Scientist: A phenylalanine sits in a loop of this target, just past a helix, and I'd like to see how a nanobody fits around it. The target is a DUF2000 domain-containing protein from Spirochaetota.

Target sequence: MKIAIIINEVLPCGLVSNTAAVLGISLGKAFPDIVRESVYDSAGNEFVGITCLNIPILSATGEKLKEIAGKVQQDEEIFSIPFIEVAQRCRDYDSYKECLLKMPPEQVAYSGLALVGPDKKVSRYTGALPLVR

Starting nanobody: EVQLVESGGGLVQAGGSLRLSCVASGINISNHRMAWYRQPPGNERDWVATISAVGTKYADSVKGRFTVSRDNAKNTLYLQMNSLEPEDTATYYCWDLLVDIWGQGTLVTVSS

The predicted pose of the binder on its target:
Amino acid sequence: MKIAIIINEVLPCGLVSNTAAVLGISLGKAFPDIVRESVYDSAGNEFVGITCLNIPILSATGEKLKEIAGKVQQDEEIFSIPFIEVAQRCRDYDSYKECLLKMPPEQVAYSGLALVGPDKKVSRYTGALPLVR
Amino acid sequence: EVQLVESGGGLVQAGGSLRLSCVASGINISNHRMAWYRQPPGNERDWVATISAVGTKYADSVKGRFTVSRDNAKNTLYLQMNSLEPEDTATYYCWDLLVDIWGQGTLVTVSS
Repeated sequence: MKIAIIINEVLPCGLVSNTAAVLGISLGKAFPDIVRESVYDSAGNEFVGITCLNIPILSATGEKLKEIAGKVQQDEEIFSIPFIEVAQRCRDYDSYKECLLKMPPEQVAYSGLALVGPDKKVSRYTGALPLVR
Repeated sequence: EVQLVESGGGLVQAGGSLRLSCVASGINISNHRMAWYRQPPGNERDWVATISAVGTKYADSVKGRFTVSRDNAKNTLYLQMNSLEPEDTATYYCWDLLVDIWGQGTLVTVSS
């Protein structure tokens, strides 16, 4: 199993960080078992469990993000989590729901996309993408 | 060793029902994203249904007729198939995304 997070290259650093954090929360809910048990140092101090998986943070254009999102919707071996630009601009979740419901599909803009699936399939969608700098 | 073993397939008349089971060993599946696929004779595998920590999803061809569920105490995934049609004839497989493992399959034959 492989995870990748793809973030819109135009986002400023603060929104890159927020996008990755929001997607990470949704990933943890969808795949609770990727968060492992607590670990301890030699003095017995607890370090609360984190994910056991590497999560590369990749960069793409908004057009490429939209292309990948459309392709993975037709691929049931890929689990995807979209983070839409309008979600970052709305004051609350109810406003986001209302805005998205009225939005034509061609107007949907992606701030980020998380992908989870078999290693080869995730690599097929992400292999040409650079890491976020 | 991690294994998935399907069972509950068989011959059934159109309009009938079957419940398929997928028993997991070597892993706890209680929160895993798992799916049922089916392979009709001479065709590719088609997605049927998915269960995960966040919900369930179904192929259009089976919505309202099939229900995927999980029994954590038995470490078992189920597919309840109702109102079966001849087009549902296939070998049914369970799949676990986290470990990327498939079962051996169970044959369902629906006669008209």

Colleague: That is the target's F31, numbering sequentially along each chain with no antibody scheme. The site also includes the target's helical K29, A30, P32 and D33, strand residues F79, V116 and G117, and loop residues M1, E76, E77 and P118. Every structure and outcome here is computed, not measured. Each trial edits the incumbent, the best design so far.

Scientist: What happens with N31T in CDR1 and W95G in CDR3?

Colleague: The pair is predicted to be harmful. Originally, binder N31 rests on target P32, and binder W95 lies against target E77 and P118. The variant has no reliable pose. Glycine gives up a large ring and loosens the backbone, a plausible cost, but the swaps can't be judged separately.

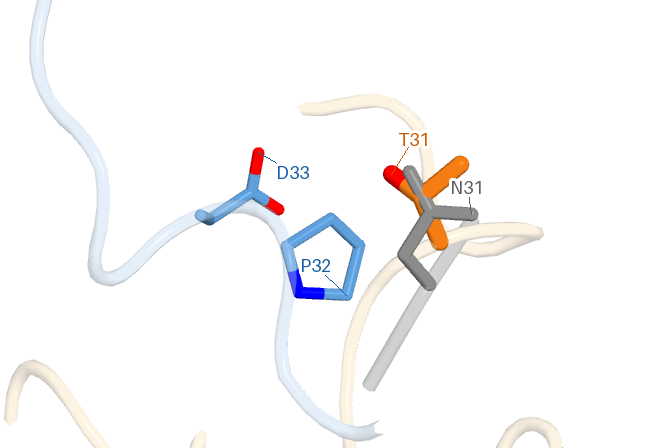
N31T near target P32 and D33, with the old side chain gray, the new one orange and target residues blue. The close-ups each come from a single predicted structure, whose polar contacts are dashed; the text follows the consensus of the predictions, so the two can differ.

Scientist: And L97V with L98G, both in CDR3?

Colleague: That variant is a poorer predicted binder. Binder L97 nestles among the target's M1, F31, G117 and P118, while L98 also touches M1. With both shortened, the model can't place the nanobody confidently, perhaps because too little nonpolar surface remains to cover that patch.

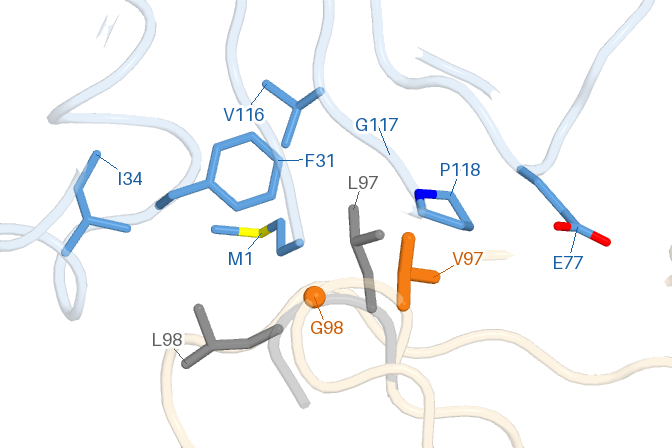
L97V and L98G with target M1, F31, E77 and P118.

Scientist: How does R33L in CDR1 fare?

Colleague: It is predicted to bind worse. The binder's arginine lies against target F31 and F79, and leucine yields no dependable pose. Hydrophobicity alone seems insufficient here. Arginine's flat end group may suit those rings better than a branched aliphatic chain does.

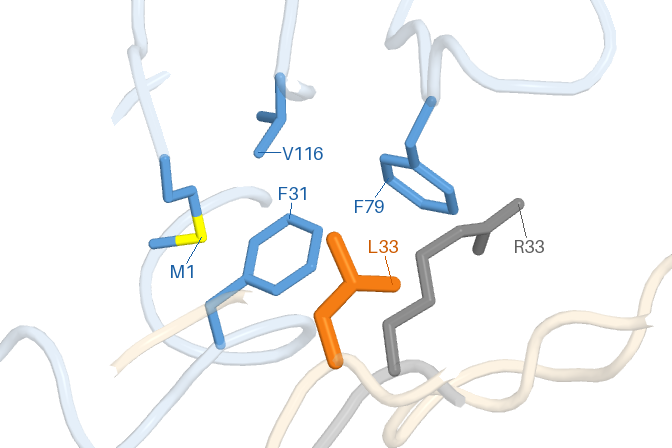
R33L beside target F31 and F79.

Scientist: What about L97V alone?

Colleague: By the model, it is less likely to bind. Leucine's contacts with target M1, F31, G117 and P118 give way to an uncertain pose. Valine is a carbon shorter and branches nearer the backbone, so it may not span them.

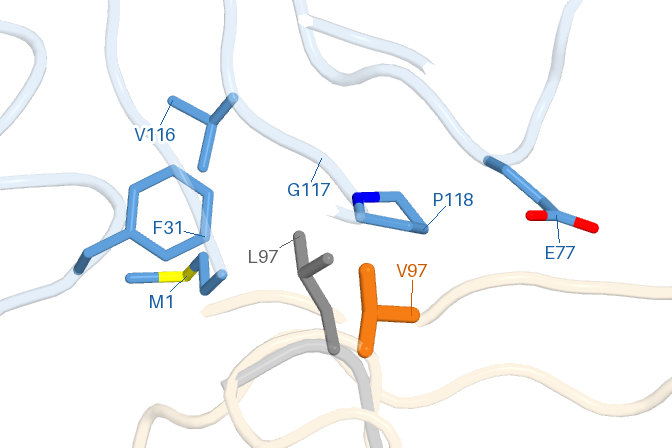
L97V among target M1, F31, G117 and P118.

Scientist: And N31D in the binder?

Colleague: This swap is predicted to be harmful. Asparagine sits against target P32, whereas the aspartate variant has no settled placement. A negative charge near the target's D33 could be unwelcome, though that is an inference.

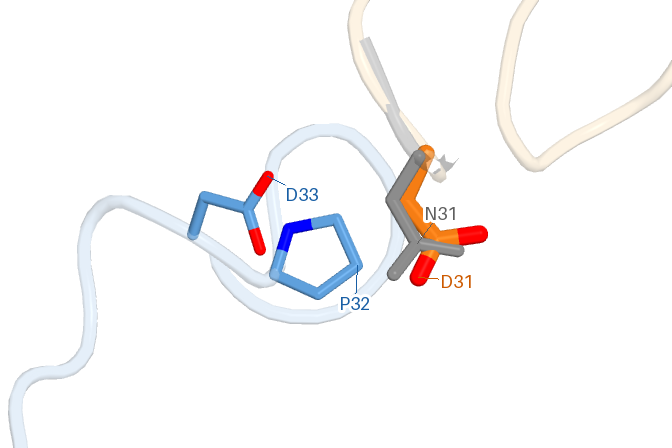
N31D near target P32 and D33.

Scientist: Take V54I in CDR2 with D100N in CDR3.

Colleague: Together they make a poorer predicted binder. Binder V54 meets target K29 and A30, and binder D100 touches target P118. One swap adds a carbon and the other removes a charge. Without a trustworthy new pose, the contacts can't say which matters.

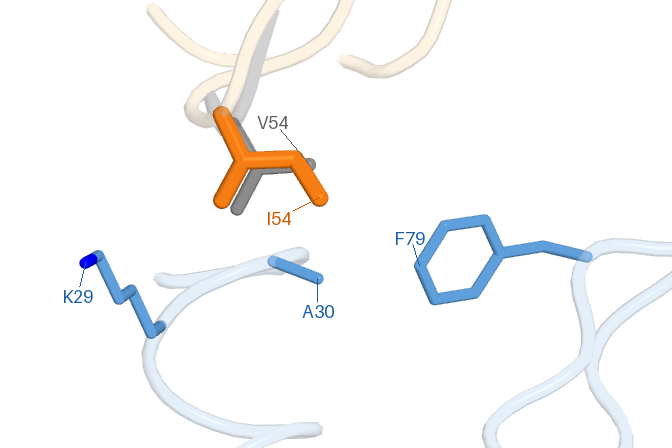
V54I beside target K29, A30 and F79.

Scientist: What do N31S and R33K do together?

Colleague: The nanobody is predicted to bind worse. Its original residues touch target P32, F31 and F79, but the variant's position is unresolved. Serine is shorter than asparagine, and lysine keeps arginine's charge without its flat end. Either could matter, and the starting design remains the incumbent.

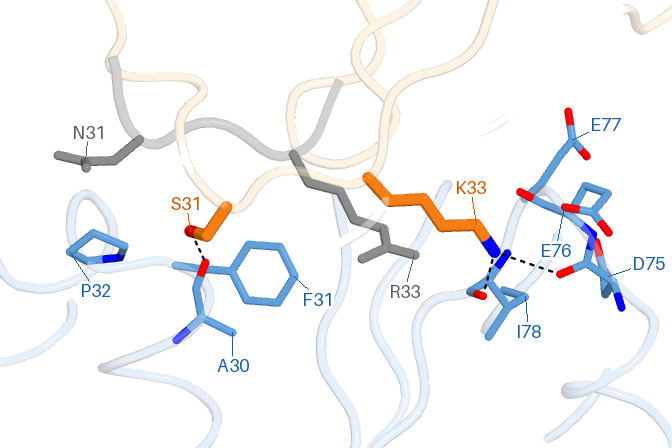
N31S and R33K with target A30, F31, P32 and E76.

Scientist: And R33H?

Colleague: It is a better predicted binder and becomes the incumbent. Histidine keeps arginine's contacts with target F31 and F79, and binder V54 now reaches F79 too. A compact, flat ring may fit the two phenylalanines more closely, letting CDR2 settle in.

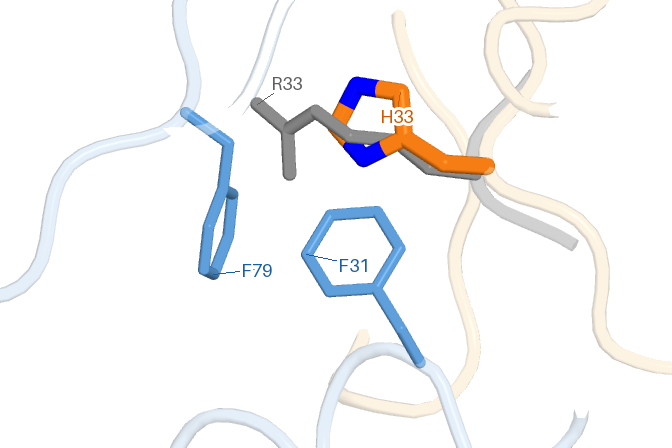
R33H beside target F31 and F79.

Scientist: How about S30K with H33R, both in CDR1?

Colleague: That design is predicted to bind far worse. Binder S30 has no consistent target contact to lose, but H33 lies against target F31 and F79, and the variant can't be positioned reliably. Giving up the ring is a reasonable suspect, although the lysine's share isn't isolated.

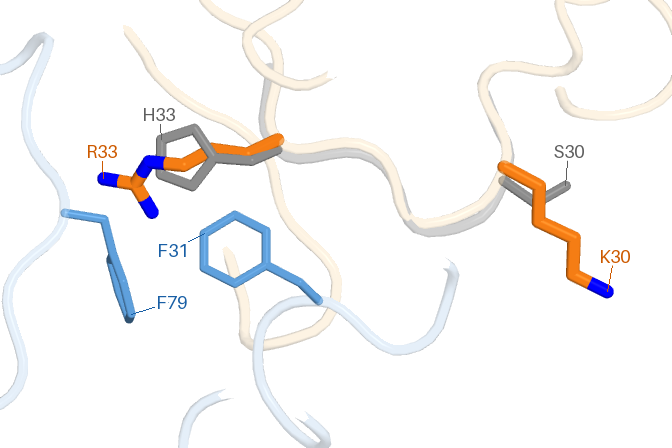
S30K and H33R with target F31 and F79.

Scientist: And S30K with L98H?

Colleague: This combination is predicted to be helpful, and both swaps carry forward. Binder K30 only grazes target D33, an opposite charge. Binder H98 keeps leucine's contact with target M1 and adds F31, while binder A53 loses target A30. Another ring against F31 could explain the gain, but neither swap is tested alone.

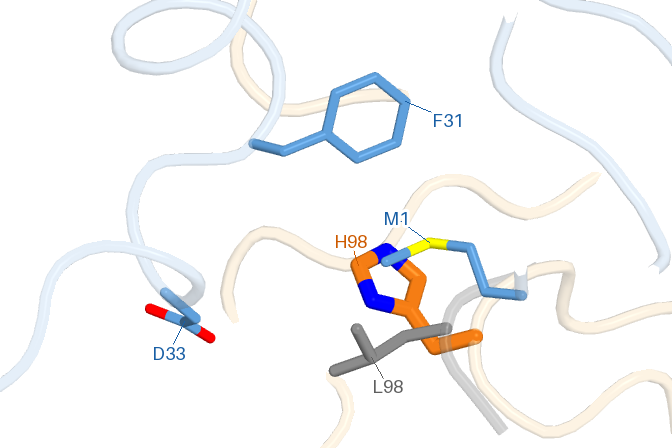
L98H with target M1, F31 and D33.

Scientist: What does A53V in CDR2 do?

Colleague: It is predicted to be harmless, with no clear gain, so the incumbent stays. Alanine touches target P32, and the larger valine reaches A30 as well. Binder N31 gains a hydrogen bond to target D33, but binder V54 loses target K29. Those shifts may roughly cancel.

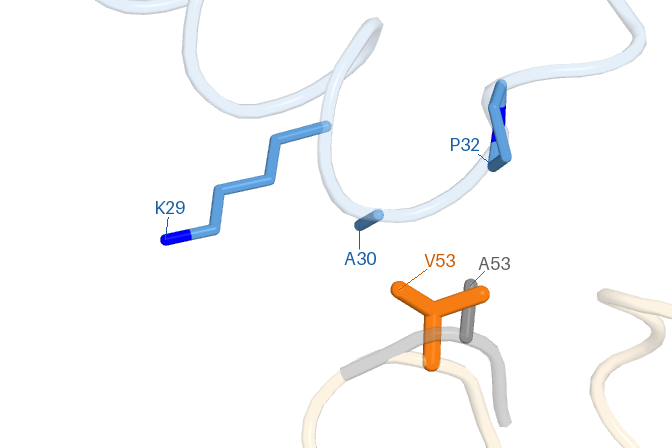
A53V beside target K29, A30 and P32.

Scientist: And K57T, also in CDR2?

Colleague: By the model, it is much less likely to bind. The binder's lysine forms a salt bridge with target E76, whereas threonine, short and neutral, makes no lasting contact with the target. Losing that charge pair is the likely reason.

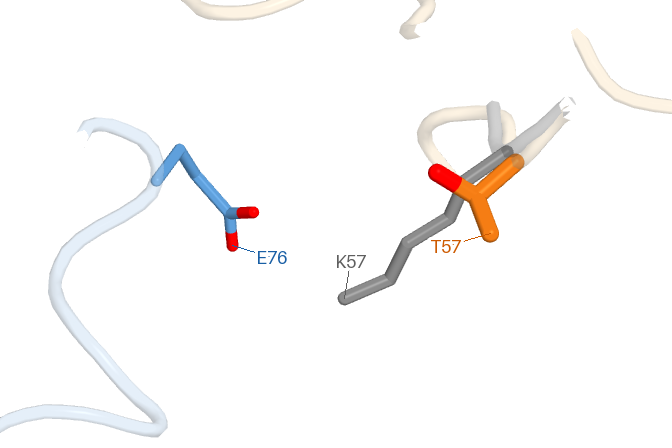
K57T near target E76.

Scientist: What comes of H33F with V54I?

Colleague: They give a better predicted binder, which takes over as incumbent. The partners are unchanged: binder F33 meets target F31 and F79, and binder I54 meets target K29, A30 and F79. Slightly larger, more hydrophobic side chains may fill the same space more fully. Credit can't be divided, especially as V54I also appears in the poorer pairing with D100N.

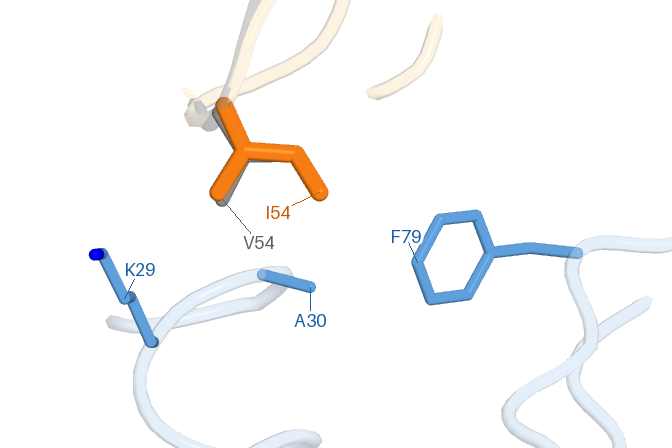
V54I with target K29, A30 and F79.

Scientist: How do N31D and I54F fare?

Colleague: They are predicted to be very harmful. Binder D31 gives up asparagine's contact with target P32 and only brushes A30. Binder F54 keeps isoleucine's three partners, but binder A53 also loses P32. The bulky ring might displace CDR2, and N31D is already unfavorable alone in the starting design, so both could contribute.

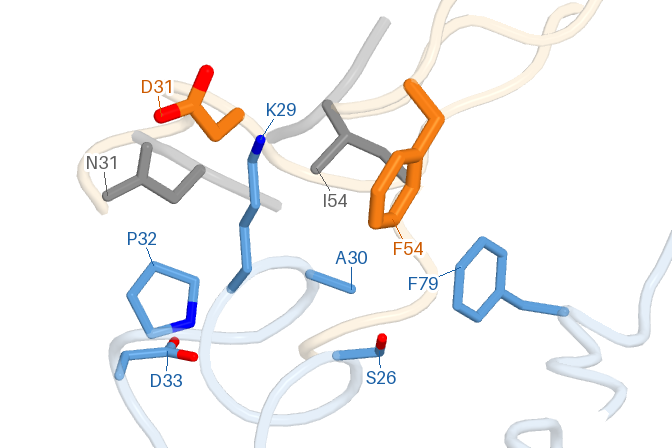
N31D and I54F with target K29, A30, P32, D33 and F79.

Scientist: And L97F?

Colleague: It is a much poorer predicted binder. Leucine fits among target M1, F31, G117 and P118, while phenylalanine leaves the pose in doubt. Since the smaller valine also fares worse, this spot seems to select for leucine's size and shape.

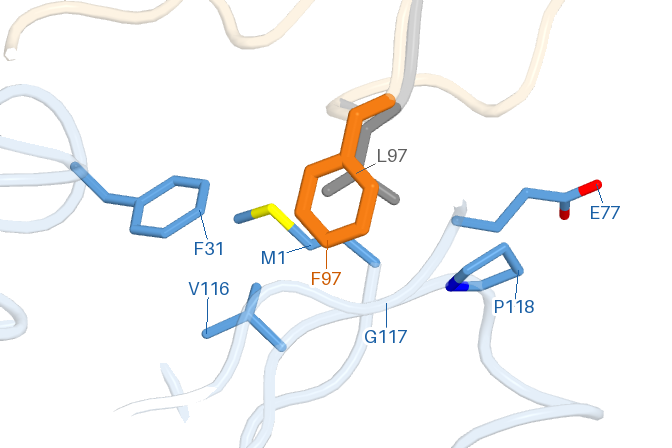
L97F among target M1, F31, G117 and P118.

Scientist: Which design comes out best overall?

Colleague: The one carrying S30K, R33F, V54I and L98H. It is predicted to bind far better than the start, with a confidently modelled interface.

Final nanobody: EVQLVESGGGLVQAGGSLRLSCVASGINIKNHFMAWYRQPPGNERDWVATISAIGTKYADSVKGRFTVSRDNAKNTLYLQMNSLEPEDTATYYCWDLHVDIWGQGTLVTVSS

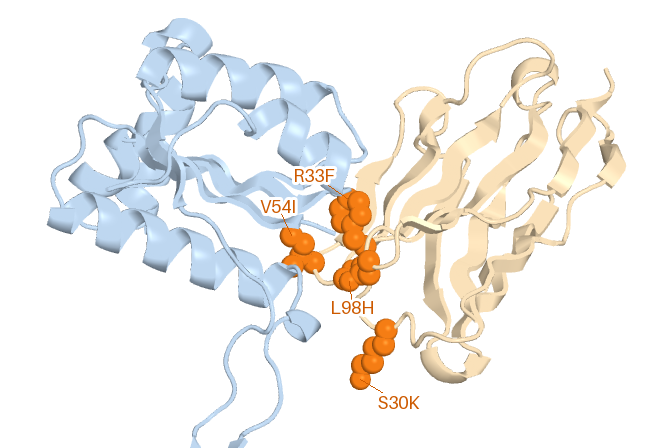
The whole final complex, with the target pale blue, the binder pale orange and side chains that differ from the start as orange spheres.

Scientist: So what does this target want from a binder?

Colleague: The predictions favor close packing around the target's F31 and F79, plus a salt bridge to its E76. On the binder, that means an aromatic ring at 33, leucine at 97 and lysine at 57. Isoleucine at 54, histidine at 98 and lysine at 30 belong to the best design, though each arrives with another swap. Binder 53 accepts alanine or valine.

The favored design also keeps binder N31 against target P32, framework W47 against target E76, and W95 and D100 against target P118, although the last three are never changed alone. The predictions argue against leucine at binder 33, aspartate at 31, threonine at 57, and valine or phenylalanine at 97. Glycine at 95 or 98 and phenylalanine at 54 also look risky, but only on the evidence of paired swaps.